# A helical minibinder for ribosomal RNA large subunit methyltransferase H

The target, from Desulfobulbales and possibly one domain of the full protein: MHITILVPGKTKESYIREGTADFLKRLNRYTKASLVEVKMKGRAAKTGDKELEADLLLSRLPPASYLVALDPQGTSMTSEQFAATLADLENRGTRAMTFIIGGPAGLSAGVVGRADLVFSLSRMTFTHDMARLLLAEQLYRAYTINAGSGYHK

The starting binder, 67 residues long: SEPTRAELRQAVAYYLRLARLMEKKGLSPEAYEKFHEQFLKIFAEFLKGEGDFDKNFKKLLEEAEKS

The predicted pose of the binder on its target:
């Protein structure tokens, strides 16, 4: 499985960026995973227009990738349910997944409509940068669950 | 009021400490979900400027340590 986390712009806070990188490094022990920070340019950068943002994000979508849109109104899962979803996709032959996180204005309806799965990390309020860290941690946990890792003492 | 950058940095540090603690202790899936959801609740309150986030995160970490 090749996992891409596709996000608009750089992760601003160094400790969020470092924490996200650490979980991705751990996740890479199980599967190929990367964070792709798409540079917001021109009017997309100045206005925060989620339609212009969507165009730039989708231009970077890997071909033939299973698309997961992160949206507070999406499907909520426990860590075990999320792990089972990933395992089922792998068993059905999915080889690439892209998790797309919006900016402060959220994802456009067009992006959400194109997604193969609309997923909610939490219905509670958190920043879009914090969502990057939370997703990296949840992906890492899902892969440890599926590996049956012995992190029990 | 909105949290400062220093307060946000501290809240994220609490998250990383909690995540590492839960992994190291090998908590059951149910216990993990409980503490993770409690963190997100405290964090949402923190973003609204509500509650004593430092006290609440410290208490959450103490509870996770005892599990």

The site on the target combines a hydrophobic stretch (Tyr15, Phe23, Phe126, Met130, Leu133, Leu134) with polar residues such as Arg26, Ser79, Glu137 and Arg141. The binder lays two helices across it, joined by a short loop. Every structure and every effect on binding described here is computed, not measured. Each mutant is compared with the reference, the best design so far, which is initially the starting binder.

## Helix 1 and the loop

Q: Binder Leu16 rests against target Phe23 and Leu133. What does L16H do?

A: It is predicted to be strongly damaging. His16 still touches target Phe23 and hydrogen-bonds to target Asp22, but no longer reaches Leu133. One polar bond probably cannot repay the loss of a leucine from this greasy patch.

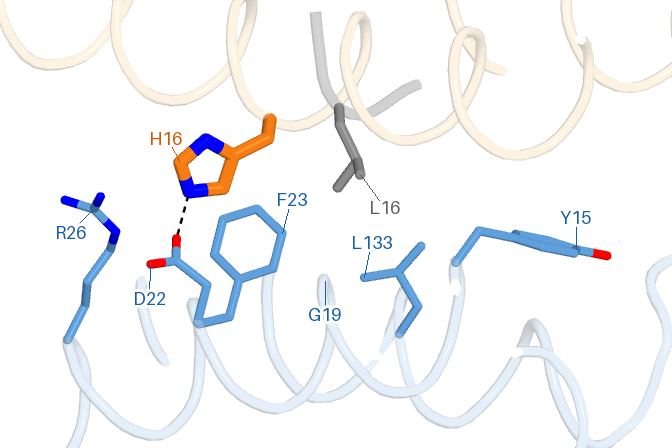
L16H near target Asp22, Phe23 and Leu133, with the old side chain gray, the new one orange and target residues blue. Only one of the repeated predictions is pictured each time, with dashes for its possible hydrogen bonds; the description keeps to bonds found in a majority of the models.

Q: Leu27, in the binder's loop, has no lasting contact with the target. Does L27A matter?

A: The substitution is predicted to be damaging. Ala27 makes no steady contact either, so the cause may be indirect: leucine's bulk could help hold the two helices in position.

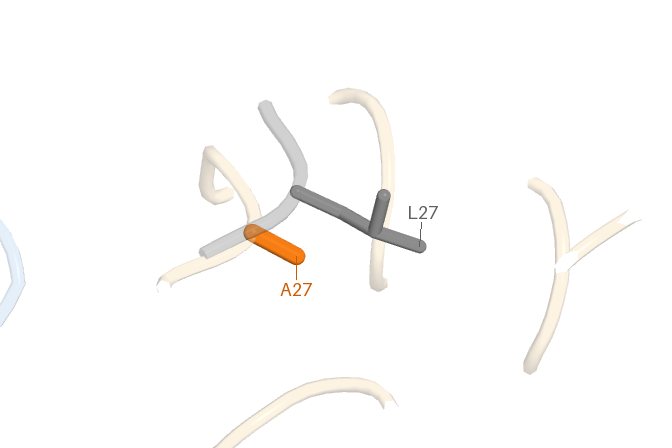
L27A, with no target residue near enough to draw.

Q: Binder Glu23 forms a salt bridge with target Arg26 and a hydrogen bond with Tyr140, while binder Leu47 lies on target Phe126. How does E23I+L47Y fare?

A: The pair is predicted to be tolerated, with no gain, so the reference stays. Ile23 loses both polar bonds but still leans on target Tyr140, and Tyr47 meets target Thr127. The salt bridge appears dispensable, unless the new packing compensates for it.

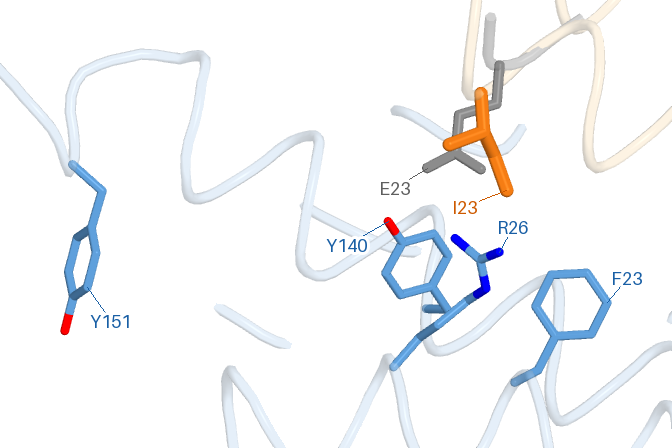
E23I beside target Phe23, Arg26 and Tyr140.

Q: Binder Leu8 only grazes target Tyr15. What about its isomer, in L8I?

A: This mutant is predicted to be damaging. Ile8 grazes the same ring, so contacts offer no explanation. Isoleucine's branch next to the backbone may suit the helix less well.

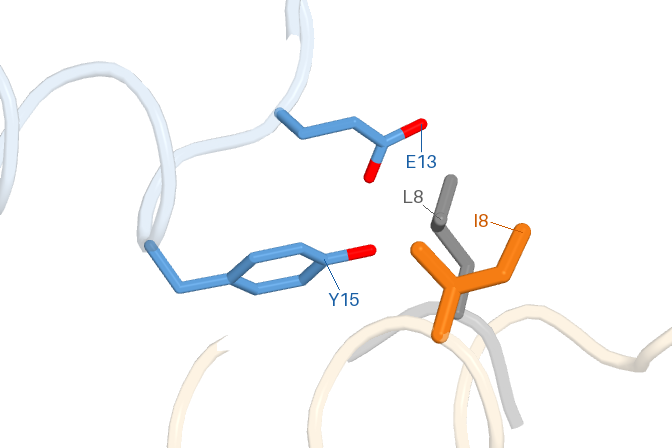
L8I near target Glu13 and Tyr15.

Q: Gly26, in the binder's loop, makes no steady contact with the target. What follows from G26V?

A: A damaging effect is predicted. Val26 finds no partner, and elsewhere binder Pro29 leaves target Glu80 and binder Tyr32 loses its hydrogen bond to target Gln138. A β-branched residue may strain the turn and shift the helices.

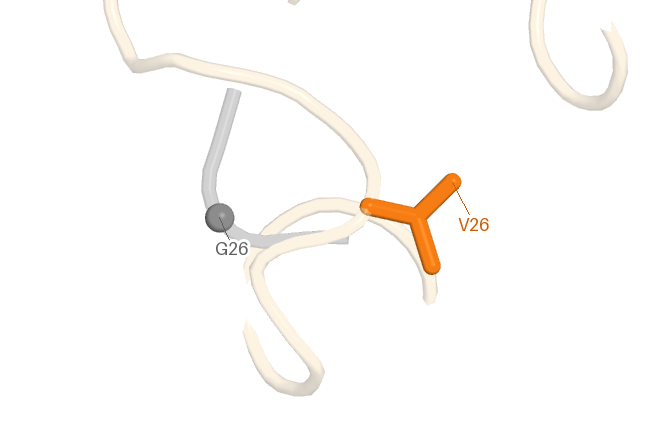
G26V, with the old binder laid onto the new pose and no target residue within drawing range.

## The central face and its rim

Q: Binder Ala19 just brushes target Phe23 and Glu137, and binder Phe43 sits on target Phe126 and Met130. What does A19T+F43Y bring?

A: It is predicted to be advantageous and becomes the reference. Thr19 now packs against both of its neighbors, while Tyr43 keeps the contacts of phenylalanine. Threonine plausibly fills a small gap, but neither substitution is tried alone, so the credit cannot be divided.

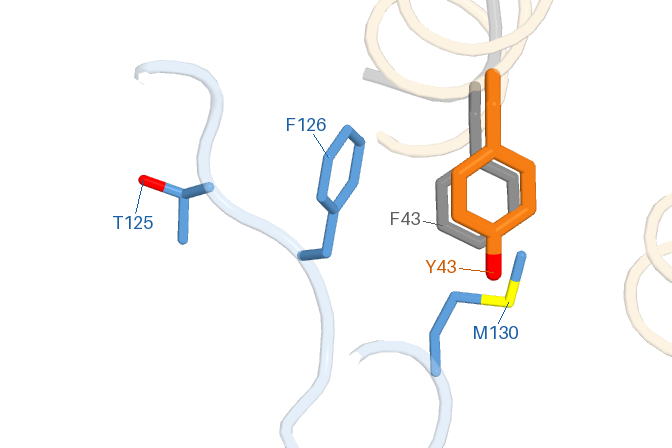
F43Y against target Thr125, Phe126 and Met130.

Q: Binder Gly26 is still free of steady target contacts. How does G26Q compare?

A: It is predicted to be tolerated, leaving the reference unchanged. Gln26 also has no lasting partner. The turn thus seems not to require glycine, and valine's branching may have been the problem.

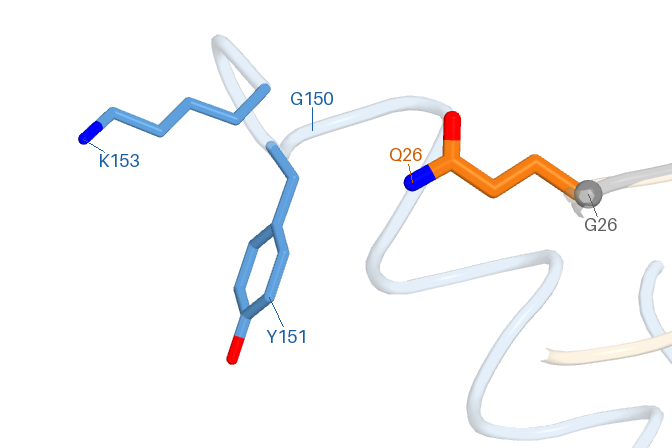
G26Q near target Gly150, Tyr151 and Lys153.

Q: Binder Glu33 touches target Thr78 and hydrogen-bonds to both the backbone and side chain of Ser79. What happens with E33L?

A: The prediction is strongly damaging. Leu33 keeps the contact with target Thr78 but can make neither bond, which probably leaves the polar groups of Ser79 without a partner.

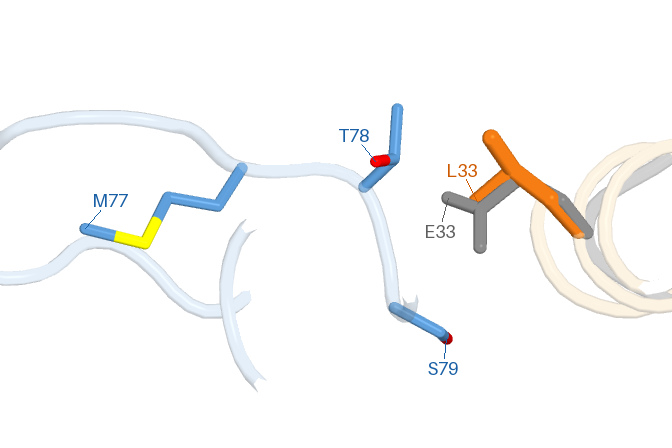
E33L beside target Met77, Thr78 and Ser79.

Q: Binder Pro29 lies against target Glu80 and His152. Binder Tyr32 touches target Arg141 and hydrogen-bonds to Glu137. What is the effect of P29A+Y32F?

A: Together they are predicted to be damaging. Ala29 stays on target Glu80 and gains a backbone hydrogen bond to Arg141. Phe32 contacts target Arg141 and Tyr151 but has no hydroxyl for Glu137. That lost bond is a plausible cause, though removing proline may also contribute.

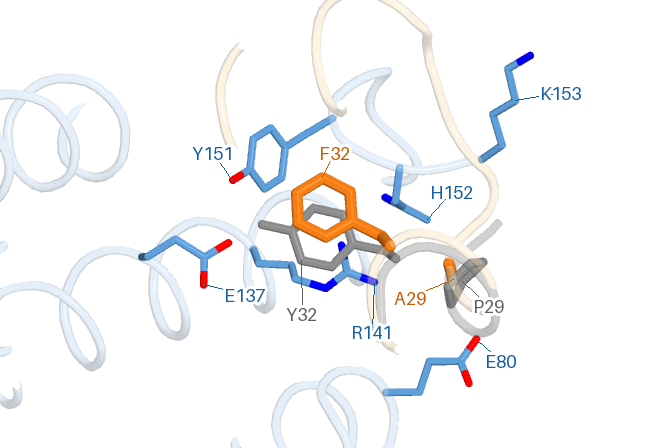
P29A+Y32F near target Glu80, Glu137, Arg141 and Tyr151.

## The edges of the interface

Q: Binder Leu8 still makes only glancing contact with target Tyr15. What does L8H do?

A: It is predicted to be advantageous, and the reference now carries it along with A19T+F43Y. His8 both packs against target Tyr15 and hydrogen-bonds to it, and binder Leu47 adds contacts with target Thr125 and Thr127. A closer fit at this edge may explain the gain.

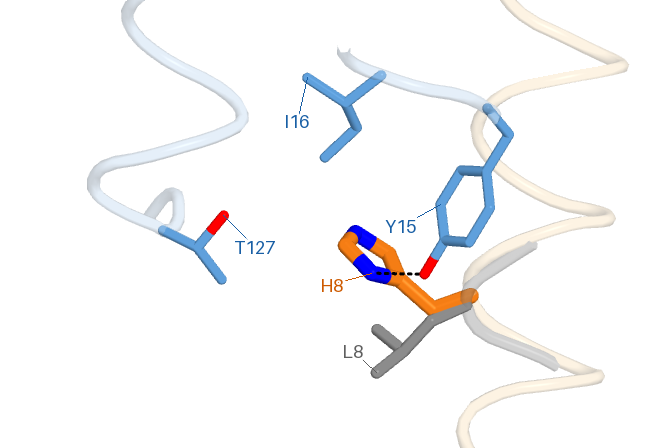
L8H near target Tyr15, Ile16 and Thr127.

Q: Binder Ala44 lightly touches target Met124 and Thr125. What comes of A44S?

A: The substitution is predicted to be tolerated and is not kept. Ser44 hydrogen-bonds to the backbone of target Thr125, but such a bond may merely replace one made to water.

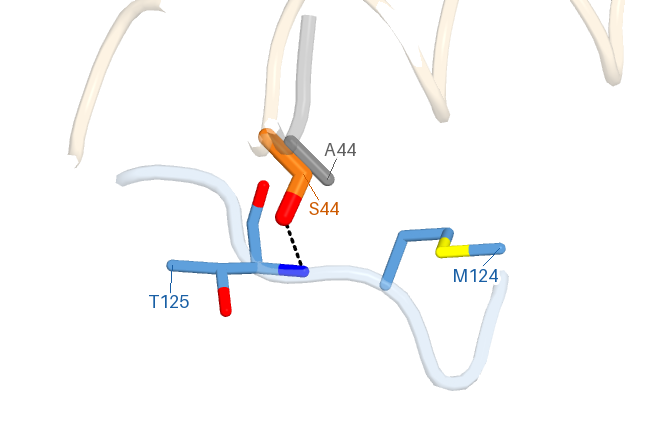
A44S beside target Met124 and Thr125.

Q: Binder Arg9 lies along target Tyr15, and Ala44 still brushes target Met124 and Thr125. What about R9K+A44S?

A: This too is predicted to be tolerated, without displacing the reference. Lys9 covers target Tyr15 as arginine does. Ser44 makes no hydrogen bond this time, suggesting that the bond is marginal.

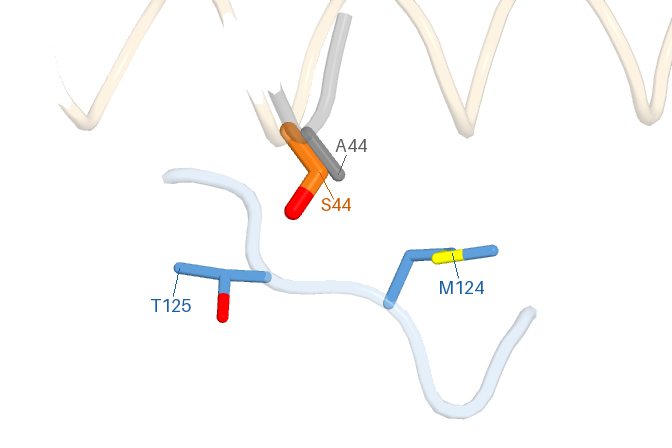
A44S, in the double mutant, near target Met124 and Thr125.

Q: Binder His8 hydrogen-bonds to target Tyr15, and binder Glu33 to target Ser79. How does H8M+E33D fare?

A: The two are predicted to be tolerated, and neither is carried forward. Asp33 preserves both bonds to target Ser79, supporting the idea that the carboxylate matters more than side-chain length. Met8 only skims target Tyr15 and Thr127, so histidine's hydrogen bond may not be essential, although the paired substitution clouds that inference.

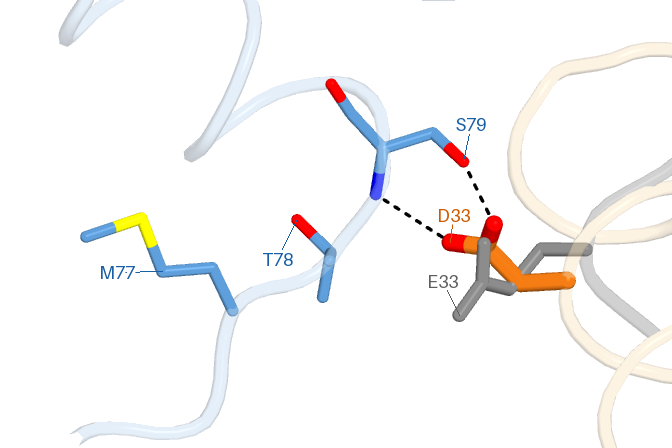
E33D beside target Met77, Thr78 and Ser79.

Q: Binder Arg9 contacts target Tyr15, and binder Pro29 contacts target Glu80. What does R9K+P29H change?

A: It is predicted to be neutral, so the reference stands. Lys9 keeps its contact, while His29 touches target Glu80 and Ile145 and hydrogen-bonds to Arg141. Proline appears replaceable, and added contacts need not bring a gain.

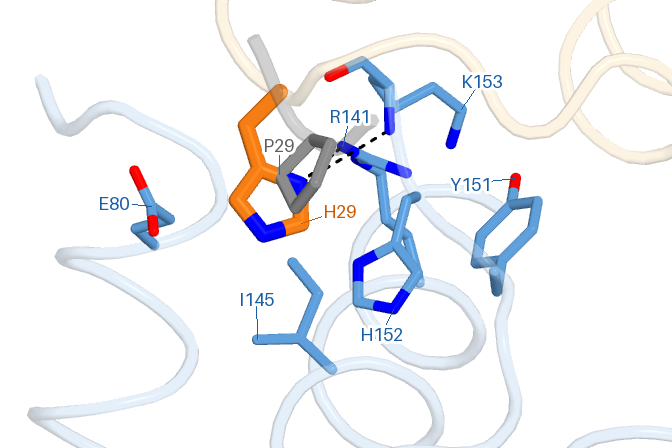
P29H near target Glu80, Arg141 and Ile145.

Q: Binder Lys41 rests on target Met124, and binder Leu47 spans target Thr125, Phe126 and Thr127. What is the result of K41W+L47I?

A: The mutant is predicted to be tolerated but no better. Trp41 stays on target Met124, whereas Ile47 only brushes the two threonines. Either this edge is permissive or the effects cancel.

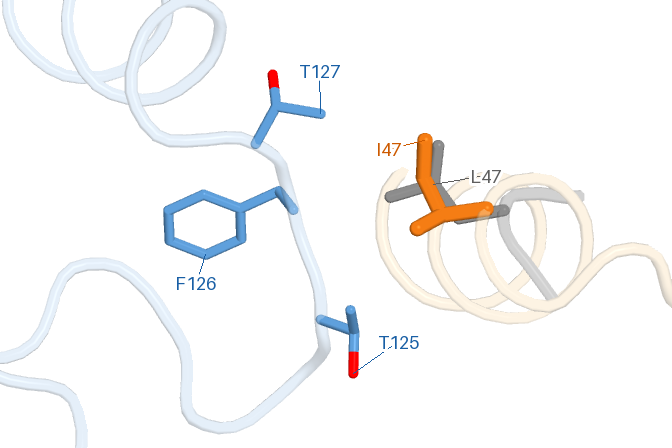
L47I near target Thr125, Phe126 and Thr127.

Q: In the reference, binder Leu27 just reaches target Arg141. What does L27V do?

A: It is predicted to be tolerated and is not adopted. Val27 has no steady target contact. Unlike alanine, it may retain enough hydrophobic bulk to support the loop.

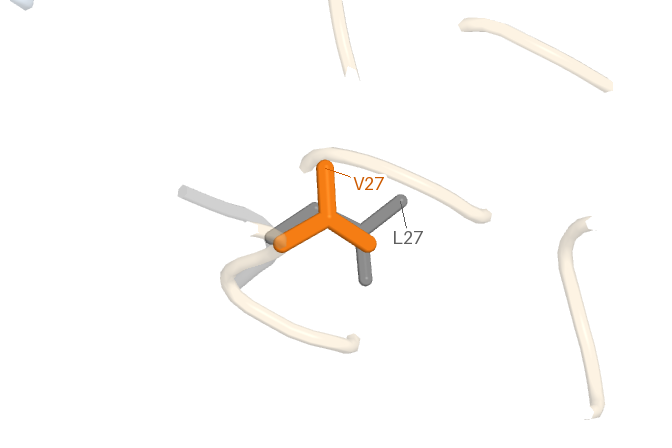
L27V, with no target residue close enough to show.

## The interface as a whole

The best design carries L8H+A19T+F43Y. Its predicted binding is far better than that of the starting binder, and its interface is modelled with confidence.

Its sequence: SEPTRAEHRQAVAYYLRLTRLMEKKGLSPEAYEKFHEQFLKIYAEFLKGEGDFDKNFKKLLEEAEKS

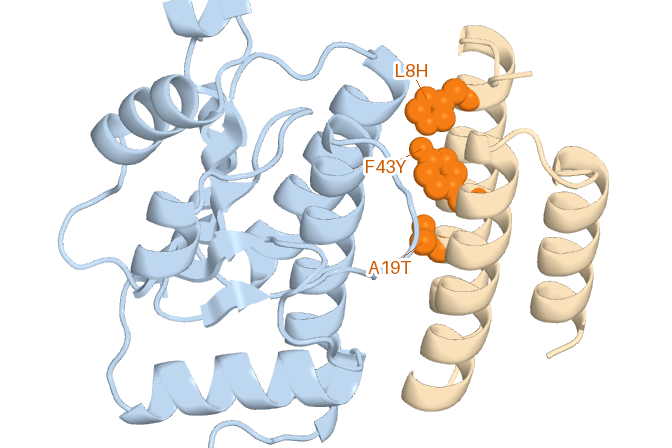
The final complex, with the target pale blue, the binder pale orange and the side chains that differ from the start as orange spheres.

The predictions favor a hydrophobic center with well-placed polar anchors. Binder position 16 wants a nonpolar side chain such as leucine against target Phe23 and Leu133, and position 33 wants a carboxylate, Glu or Asp, for target Ser79. Binder Tyr32 is best kept, probably for its bond to target Glu137. Binder Tyr15 and His36 also bond to that glutamate, and binder Leu40 covers target Leu134, though these three are never varied.

Histidine at binder position 8 is favored beside target Tyr15, with methionine apparently an alternative. Thr19 and Tyr43 are favored as a pair. Binder positions 9, 23, 29, 41, 44 and 47 appear more forgiving.

The predictions argue against histidine at binder position 16, leucine at 33, β-branching at 8 or 26, and shrinking 27 to alanine. Even loop residues that scarcely meet the target deserve care.